# Designing an antibody Fv against an inorganic diphosphatase

The target is an inorganic diphosphatase from Eubacteriales: MKRSVTVIVDRPLGSTHPAHPGLVYPVNYGYVPGVIAADGEEQDAYILGSDEPVRQFTGVLAAVVYRRDDVEEKWVVVPVDADFTEAEIARLIDFQEQYFNSTVHLCGD

The starting binder, with its heavy (HC) and light (LC) chains each numbered sequentially, is: VH: QVQLVESGGNVVQPGRSLRLSCTASGFTFSDHSMHWVRQAPDKGLEWVAIIDPKTNKKFYADSVKGRFTISRDNSKDTLYLQMNSLRAEDTAVYYCAKEAKGTGPHVYMDVWGQGTTVTVSS VL: DIQMTQSPSTLSASVGDRVTITCRASQSVKKYLAWYQQKPGKAPKLLIYKASSLESGVPSRFSGSGSGTEFTLTISGLQPDDFATYYCQQSYDRITFGQGTKVEIK

Backbone model:
């Protein structure tokens, strides 16, 4: 049973990063309230499997993104019963992860 | 050696126009977002504008939006700032700045020019 | 807009001192923070990016820390070359600078 997670979206699907005109978010991106990451901030998360911009999303933790050149991890949250492979996740988050040395690890194995 | 050299600063009356240039050397200009940042006399730094190297998409500070236009000519390794309807509060040293590459969503400027001075006064 | 407030506005210190400059954001900017040094009549120079990463060629006596709303720049063993004004800059939501902190050497 995968962990239930609620993400607050601060980068809605289709939005442009306010400081970076070339960075458009093809997925909803946000943070998990109450989960404190290694940097002391709330845990960042990608939302996959949602095709509309949202302000909030409740799903399950499907994967963790580890960045070798950064201390930060990112979570990947998906709808209940959605199936994503590591390769599919990697492609969907590459718009931002392409700038880091990162790997995707599925949860629940 | 990475270098940015601004030019085109001048003393002009309010309501007039001015075009600044910034010539780049020592790096692949077409790979980098470029910025204008200004500093009024005895004041802090104020970000003005950014232009993306691939899409040519642009953002402006609210204080200059609709009056200033950032542009680039990658064949000449040159960045421009067209400043229309100039106001006294636009008086500043204008810096050209190169965004650091390979940093993802973070935006910071790793190389700056020497600046060019614009004075808007009646 | 996210306001970046630096403190102190001015400080005086002696060569060899440990100096700490604070930058506070009006809302979380996570780690989207850089520090710059500017000497009189010169352009700013990047010191720190991503809140704590030291730019190449910057002396190791400079360090940055913090995340969210509170950040510090520390100079351990202040040198004469460090007399300057220091600015923080966020890029989480648009781009804004702090008002600056002037470091004067006694």
């Amino acid at each position: 049973m995968k962990r239930s997670v609620t993400v607050i979206v601060d980068r809605p699907l289709g939005s442009t990063h306010p400081a970076h005109p070339g960075l458009v978010y093809p997925v909803n991106y946000g943070y998990v309230p109450g989960v404190i990451a290694a940097d002391g901030e709330e845990q960042d998360a990608y939302i996959l499997g949602s095709d509309e911009p949202v302000r909030q999303f409740t799903g399950v933790l499907a994967a963790v993104v580890y960045r070798r050149d950064d201390v930060e991890e990112k979570w990947v949250v998906v709808p209940v019963d959605a199936d994503f492979t590591e390769a599919e996740i990697a492609r969907l988050i590459d718009f931002q992860e392409q700038y880091f040395n990162s790997t995707v690890h599925l949860c629940g194995d | 050696q990475v270098q940015l050299v601004e030019s085109g600063g001048n003393v002009v009356q309010p309501g007039r126009s001015l075009r600044l240039s910034c010539t780049a050397s020592g790096f692949t200009f077409s790979d980098h977002s470029m910025h204008w940042v200004r500093q009024a006399p005895d004041k802090g730094l104020e970000w003005v504008a950014i232009i993306d190297p691939k899409t040519n998409k642009k953002f402006y500070a609210d204080s200059v939006k609709g009056r200033f236009t950032i542009s680039r000519d990658n064949s000449k390794d040159t960045l421009y700032l067209q400043m229309n309807s100039l106001r006294a509060e636009d008086t500043a040293v204008y810096y050209c700045a190169k965004e650091a590459k390979g940093t993802g969503p973070h935006v910071y400027m790793d190389v700056w020019g020497q600046g060019t001075t614009v004075t808007v006064s009646s | 807009d996210i306001q970046m407030t630096q403190s102190p506005s001015t400080l005086s210190a002696s060569v060899g001192d440990r100096v700490t400059i604070t930058c506070r954001a009006s809302q979380s900017v996570k780690k989207y923070l850089a520090w710059y040094q500017q000497k009189p009549g010169k352009a700013p120079k990047l010191l720190i990016y991503k809140a704590s990463s030291l730019e190449s060629g910057v002396p190791s006596r400079f360090s940055g820390s913090g995340s969210g709303t509170e950040f510090t720049l520390t100079i351990s063993g202040l040198q004469p070359d460090d007399f300057a004004t220091y600015y923080c800059q966020q890029s989480y939501d648009r781009i804004t600078f702090g008002q600056g902190t002037k470091v004067e050497i006694k």

All structures and outcomes here are computed rather than measured, and real binding may differ.

## The heavy-chain loops and CDR-L3

The first mutant is HC I50Y/G104L. HC Ile50, in CDR-H2, packs against target Pro21, while HC Gly104, in CDR-H3, grazes target His20, Tyr99 and Phe100. The pair presumably makes the binder far inferior to the starting design. No reliable pose emerges. Either larger side chain might crowd the interface, but their effects cannot be separated.

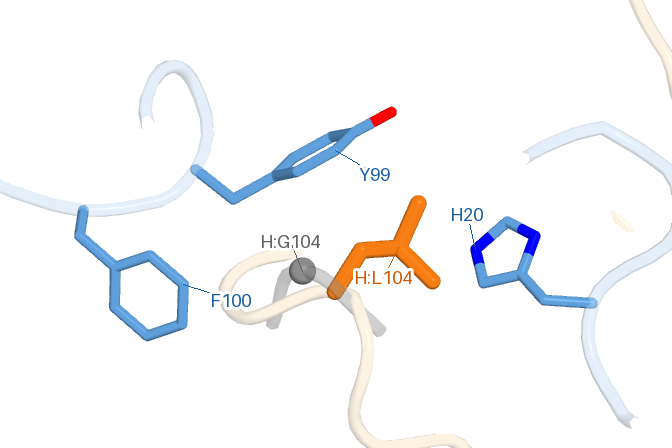
HC G104L near target His20, Tyr99 and Phe100, with the mutant laid onto the earlier pose (old side chain gray, new one orange, target residues blue). Each close-up shows one of several predicted models, with close polar atoms joined by dashes; a bond that most other predictions lack is treated as absent in the text.

LC S91D replaces a CDR-L3 serine that lightly touches target His17 and Ala19. The binder is predicted to show a large loss in affinity relative to the starting design. Again the pose is uncertain, so one can only suspect that a charge is poorly accommodated here.

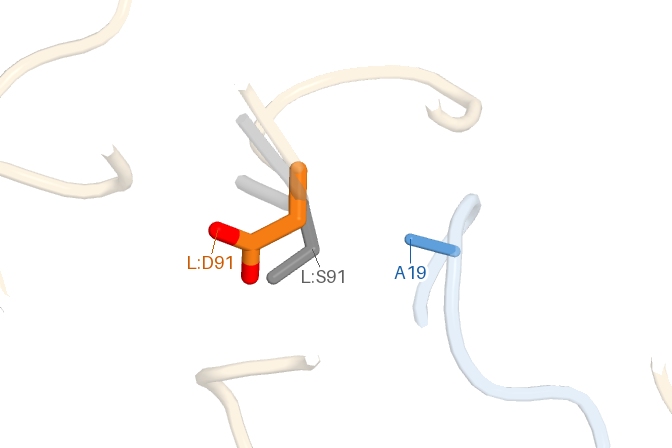
LC S91D beside target Ala19.

HC H106Y changes a CDR-H3 histidine that has no steady contact with the target. This mutation is expected to strengthen the complex greatly. The tyrosine hydrogen-bonds to target Glu72 and packs against target Phe100, probably because it offers both a larger ring and a far-reaching hydroxyl. The mutant becomes the best design so far.

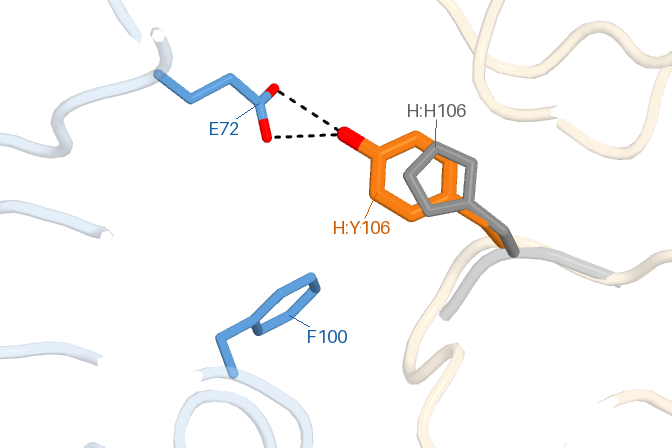
HC H106Y with target Glu72 and Phe100.

HC T55A shortens a CDR-H2 threonine that only brushes target Gly22. The predicted verdict is a large loss, and HC Thr55 stays. The alanine makes no steady contact, and HC Asp52 stops packing against Gly22. These small changes hardly explain so large an effect; the threonine may help shape its loop.

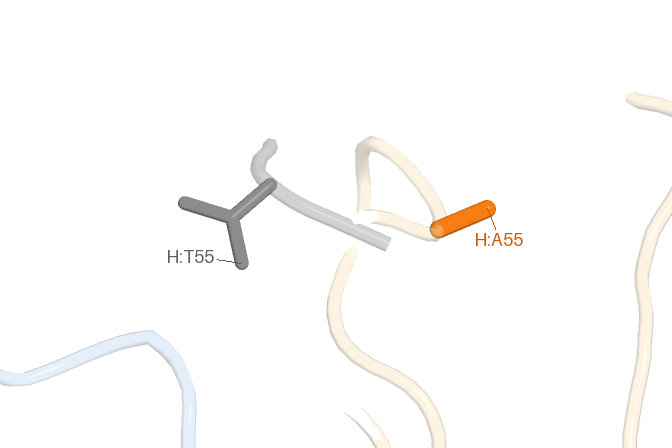
HC T55A, with the old binder laid onto the new pose and no target residue close enough to be drawn.

## Around target Pro18 and His20

In HC G104E/LC R94G, the glycine being replaced grazes target His20, Leu23 and Tyr99, and the CDR-L3 arginine grazes target Pro18 and Ala19. The mutant is predicted to bind more weakly than the best design so far. The glutamate hydrogen-bonds to His20 and packs against it and Tyr99, LC Gly94 keeps the same faint contacts, and LC Asp93 gains packing on Pro18. However, HC Pro105 loses target Gln96 and Phe100. The glutamate may displace its neighbor, although either mutation could be responsible.

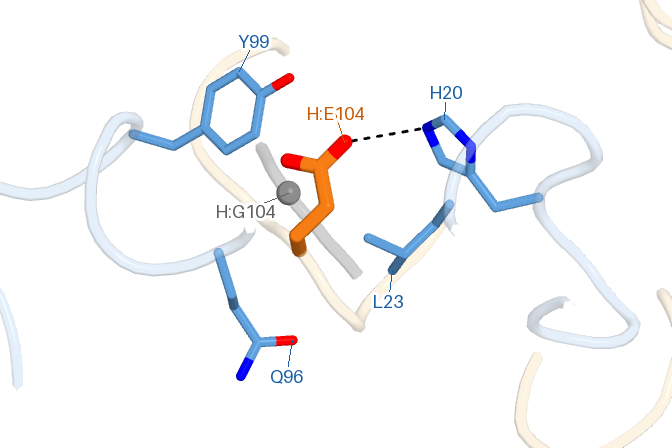
HC G104E among target His20, Leu23, Gln96 and Tyr99.

HC S33D/LC R94V pairs a change at the same arginine with one at a CDR-H1 serine that skims target His20. Predicted binding is stronger, and both mutations are carried forward. HC Asp33 lightly touches His20 and Pro21, and LC Val94 brushes Pro18. LC Asp93 gains packing on Pro18, while HC Phe59 loses Ala19. An aspartate could suit the nearby histidine, but the contacts give no clear explanation, and neither mutation can be credited alone.

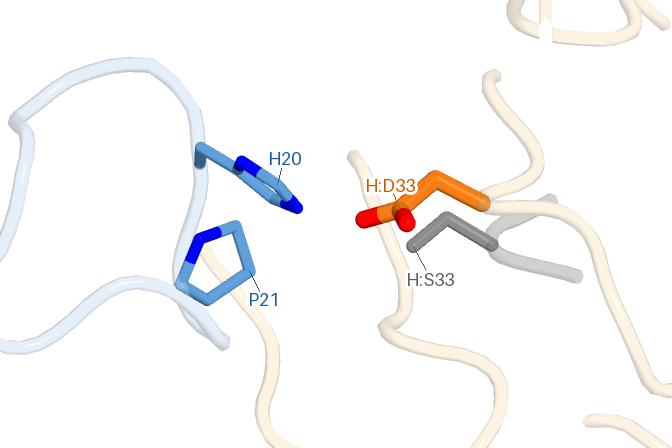
HC S33D near target His20 and Pro21.

HC E99M replaces a CDR-H3 glutamate in marginal contact with target His20. It presumably makes the binder superior to the best design so far. The methionine packs against His20, although HC Asp52 loses its packing on Gly22. A flexible, nonpolar chain likely fits against the ring without the cost of stripping water from a charge. The methionine is kept.

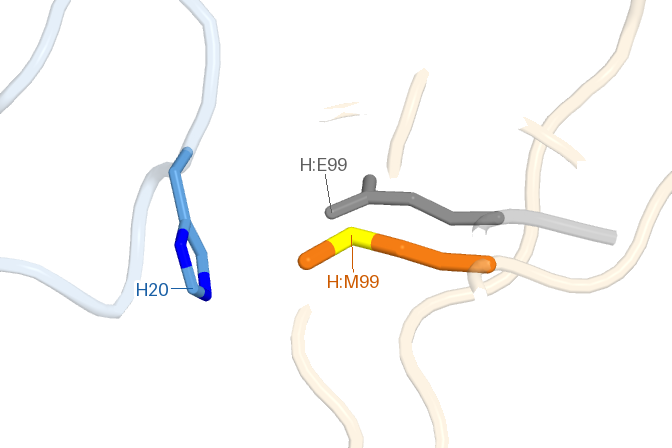
HC E99M beside target His20.

LC V94P alters the valine that brushes target Pro18. The binder is expected to lose affinity relative to the best design so far, so the valine stays. The proline does pack against Pro18, and HC Asp52 regains Gly22. These contacts do not explain the loss; proline may constrain CDR-L3 unfavorably.

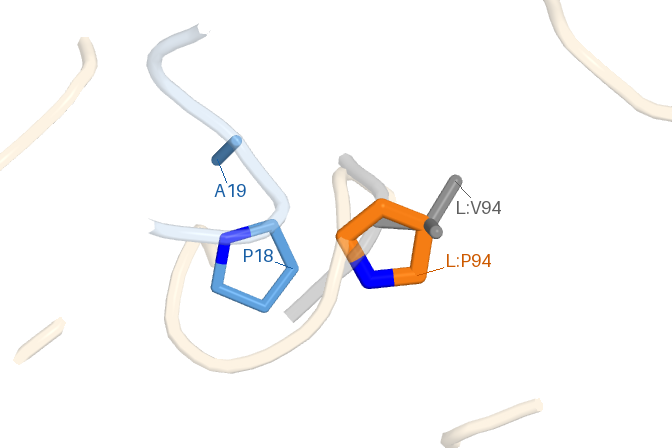
LC V94P with target Pro18 and Ala19.

## CDR-H3 and CDR-L3 along the target surface

HC G102M adds a side chain where glycine just reaches target Tyr99. It is expected to leave the strength of the complex about unchanged, and is not adopted. The methionine packs against Tyr99, but the contact may only repay the cost of ordering a flexible side chain.

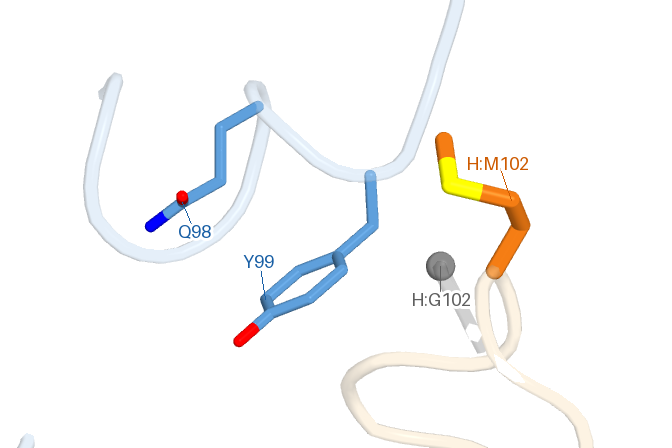
HC G102M near target Gln98 and Tyr99.

LC Y92G removes a tyrosine side chain that hydrogen-bonds to target Asp10; the same residue's backbone bonds to target Arg11. The computed verdict is a large loss, and the tyrosine stays. The bond to Arg11 survives and HC Phe59 regains Ala19, but the bond to Asp10 disappears. Losing both hydroxyl and ring probably removes an anchor and loosens the loop.

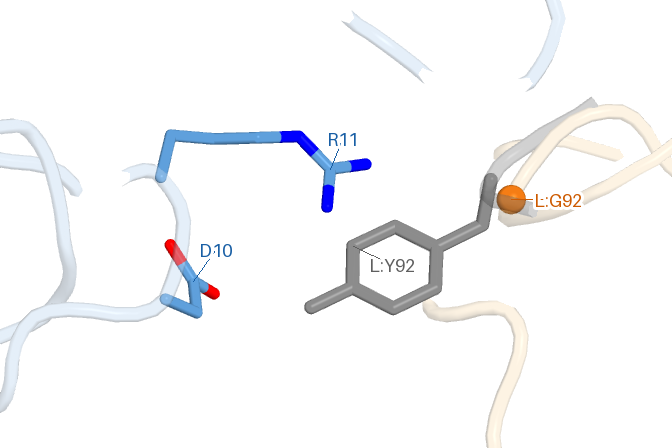
LC Y92G with target Asp10 and Arg11.

LC V94Y puts a large ring in place of the valine grazing target Pro18. This mutant is predicted to bind more weakly than the best design so far and is dropped. Its backbone hydrogen-bonds to that of Pro18, HC Asp33 bonds to His20, and HC Asp52 and HC Phe59 regain Gly22 and Ala19, respectively. As with proline, added contacts leave the loss unexplained.

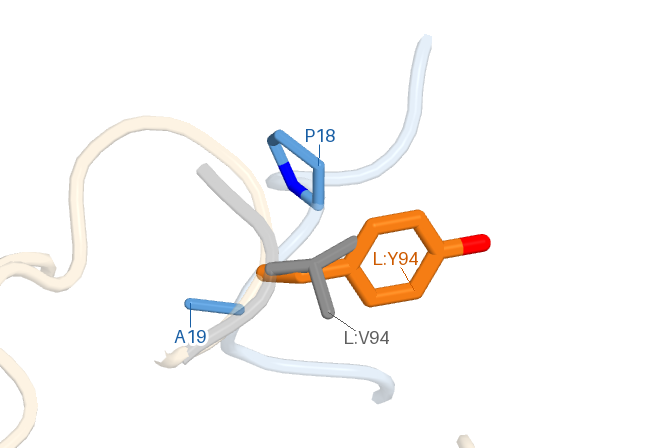
LC V94Y with target Pro18 and Ala19.

HC G102L/V107T changes the glycine near target Tyr99 and a CDR-H3 valine packed against target Ala19 and His20. Modelled binding is weaker, and neither mutation is kept. The leucine only skims Tyr99. The threonine packs on Ala19 and hydrogen-bonds to its backbone but no longer packs on His20, and HC Pro105 loses target Leu23. Since HC position 102 tolerates methionine, the polar threonine is the likelier cause, though leucine is not cleared.

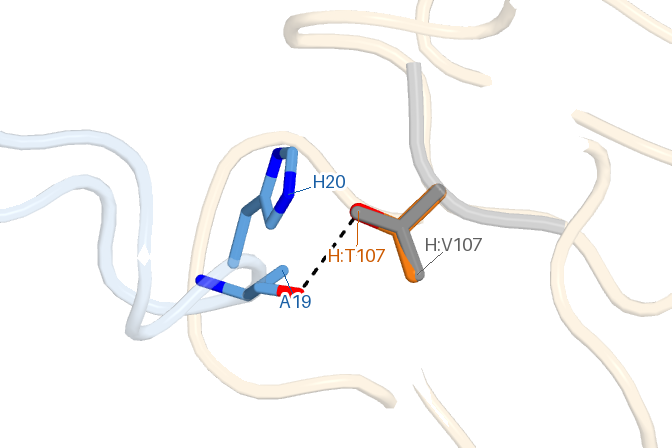
HC V107T beside target Ala19 and His20.

HC G104S makes a small addition to a glycine whose backbone now hydrogen-bonds to target His20. It presumably makes the binder far inferior to the best design so far. The serine packs against target Tyr99 and HC Asp52 regains Gly22, but the backbone bond is gone, HC Pro105 loses Leu23, and HC Tyr106 loses Phe100. All three mutants with a side chain here fare worse, suggesting that the loop needs glycine's compactness or backbone freedom.

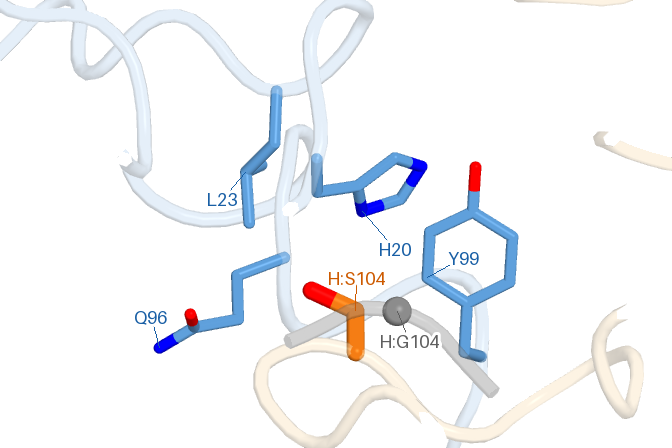
HC G104S among target His20, Leu23, Gln96 and Tyr99.

HC Y106D/LC Y92W replaces two tyrosines, the first packed against target Phe100 and the second bonded to target Asp10 and, through its backbone, Arg11. The binder is predicted to lose affinity, so both tyrosines stay. The aspartate makes no steady contact. The tryptophan packs against Asp10 and Arg11 and keeps the backbone bond, but loses the bond to Asp10. Either change could cost affinity, and aspartate may also be repelled by target Glu72.

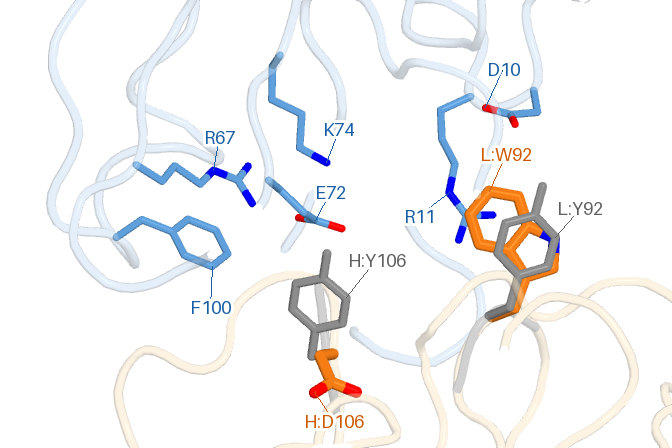
LC Y92W and HC Y106D with target Asp10, Arg11, Arg67, Glu72, Lys74 and Phe100.

## CDR-H2 beside target Pro21 and Gly22

HC D52Y enlarges an aspartate that lightly touches target Pro21 and Gly22. It is expected to weaken the complex greatly and is not kept. The tyrosine packs against His20 and Gly22, hydrogen-bonding to His20 and the Gly22 backbone. Meanwhile HC Lys57 loses Pro21, and HC Phe59 loses target Thr16 and Pro18. The ring probably props the rest of CDR-H2 away from the target.

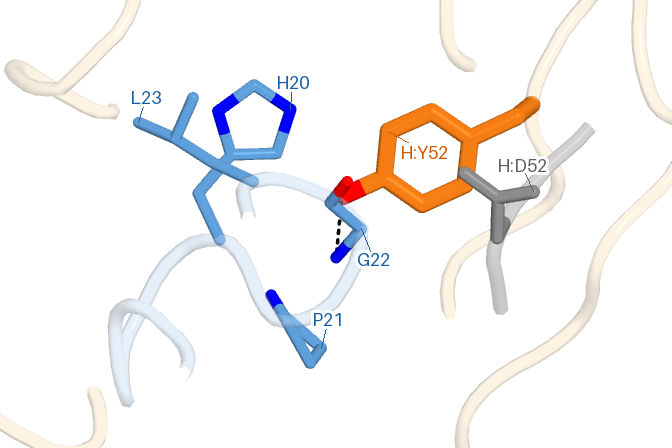
HC D52Y with target His20, Pro21, Gly22 and Leu23.

HC D52I/M99F changes the same aspartate and the methionine packed against target His20. The predicted verdict is a loss against the best design so far. The isoleucine packs on Pro21 and Gly22, the phenylalanine packs on His20, and HC Asp33 bonds to His20. Yet HC Phe59 again loses Thr16 and Pro18. That recurrence suggests bulk at HC position 52 shifts the loop, although the phenylalanine may contribute.

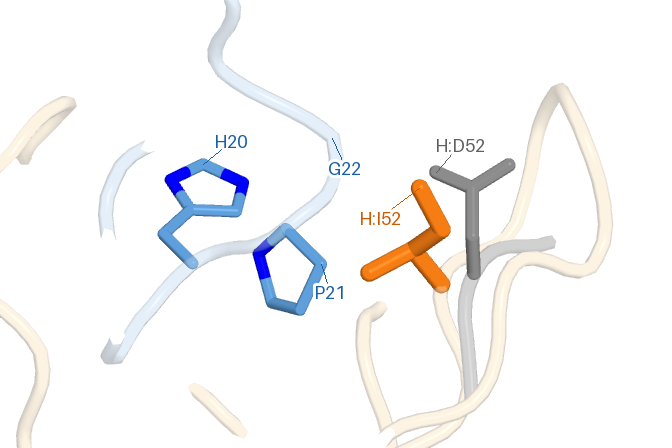
HC D52I with target His20, Pro21 and Gly22.

## What the target asks of a binder

The best design overall carries HC S33D/E99M/H106Y and LC R94V. It has a confidently modelled interface and is predicted to bind far better than the starting design.

Its sequence is: VH: QVQLVESGGNVVQPGRSLRLSCTASGFTFSDHDMHWVRQAPDKGLEWVAIIDPKTNKKFYADSVKGRFTISRDNSKDTLYLQMNSLRAEDTAVYYCAKMAKGTGPYVYMDVWGQGTTVTVSS VL: DIQMTQSPSTLSASVGDRVTITCRASQSVKKYLAWYQQKPGKAPKLLIYKASSLESGVPSRFSGSGSGTEFTLTISGLQPDDFATYYCQQSYDVITFGQGTKVEIK

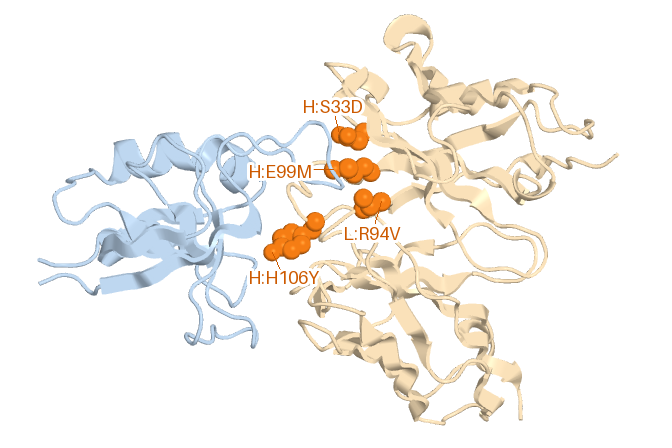
The final complex, with the target pale blue, the binder pale orange and side chains that differ from the start as orange spheres.

The predictions favor a largely nonpolar fit around the target loop from Thr16 to Leu23. HC Ile50, Lys57 and Phe59 pack on its Pro21, HC Met99 and Val107 on His20, and LC Ile95 on Ala19. In CDR-H3, they favor glycine at HC 104 and tyrosine at HC 106, which joins HC Pro105 against target Phe100.

The light chain supplies polar partners for the target's acidic residues. Tyrosine is favored at LC 92, where it bonds to Asp10. In contacts that no mutation tests, LC Lys30 forms salt bridges with Asp10 and Asp44, LC Lys50 pairs with Asp70, and LC Ser67 and Gly68 bond to Glu41.

The predictions argue against a side chain at HC 104, bulk at HC 52, alanine at HC 55 and aspartate at LC 91, and they prefer valine to proline or tyrosine at LC 94. Extra contacts alone are a poor guide to predicted affinity, especially when they come at the expense of a neighbor's packing.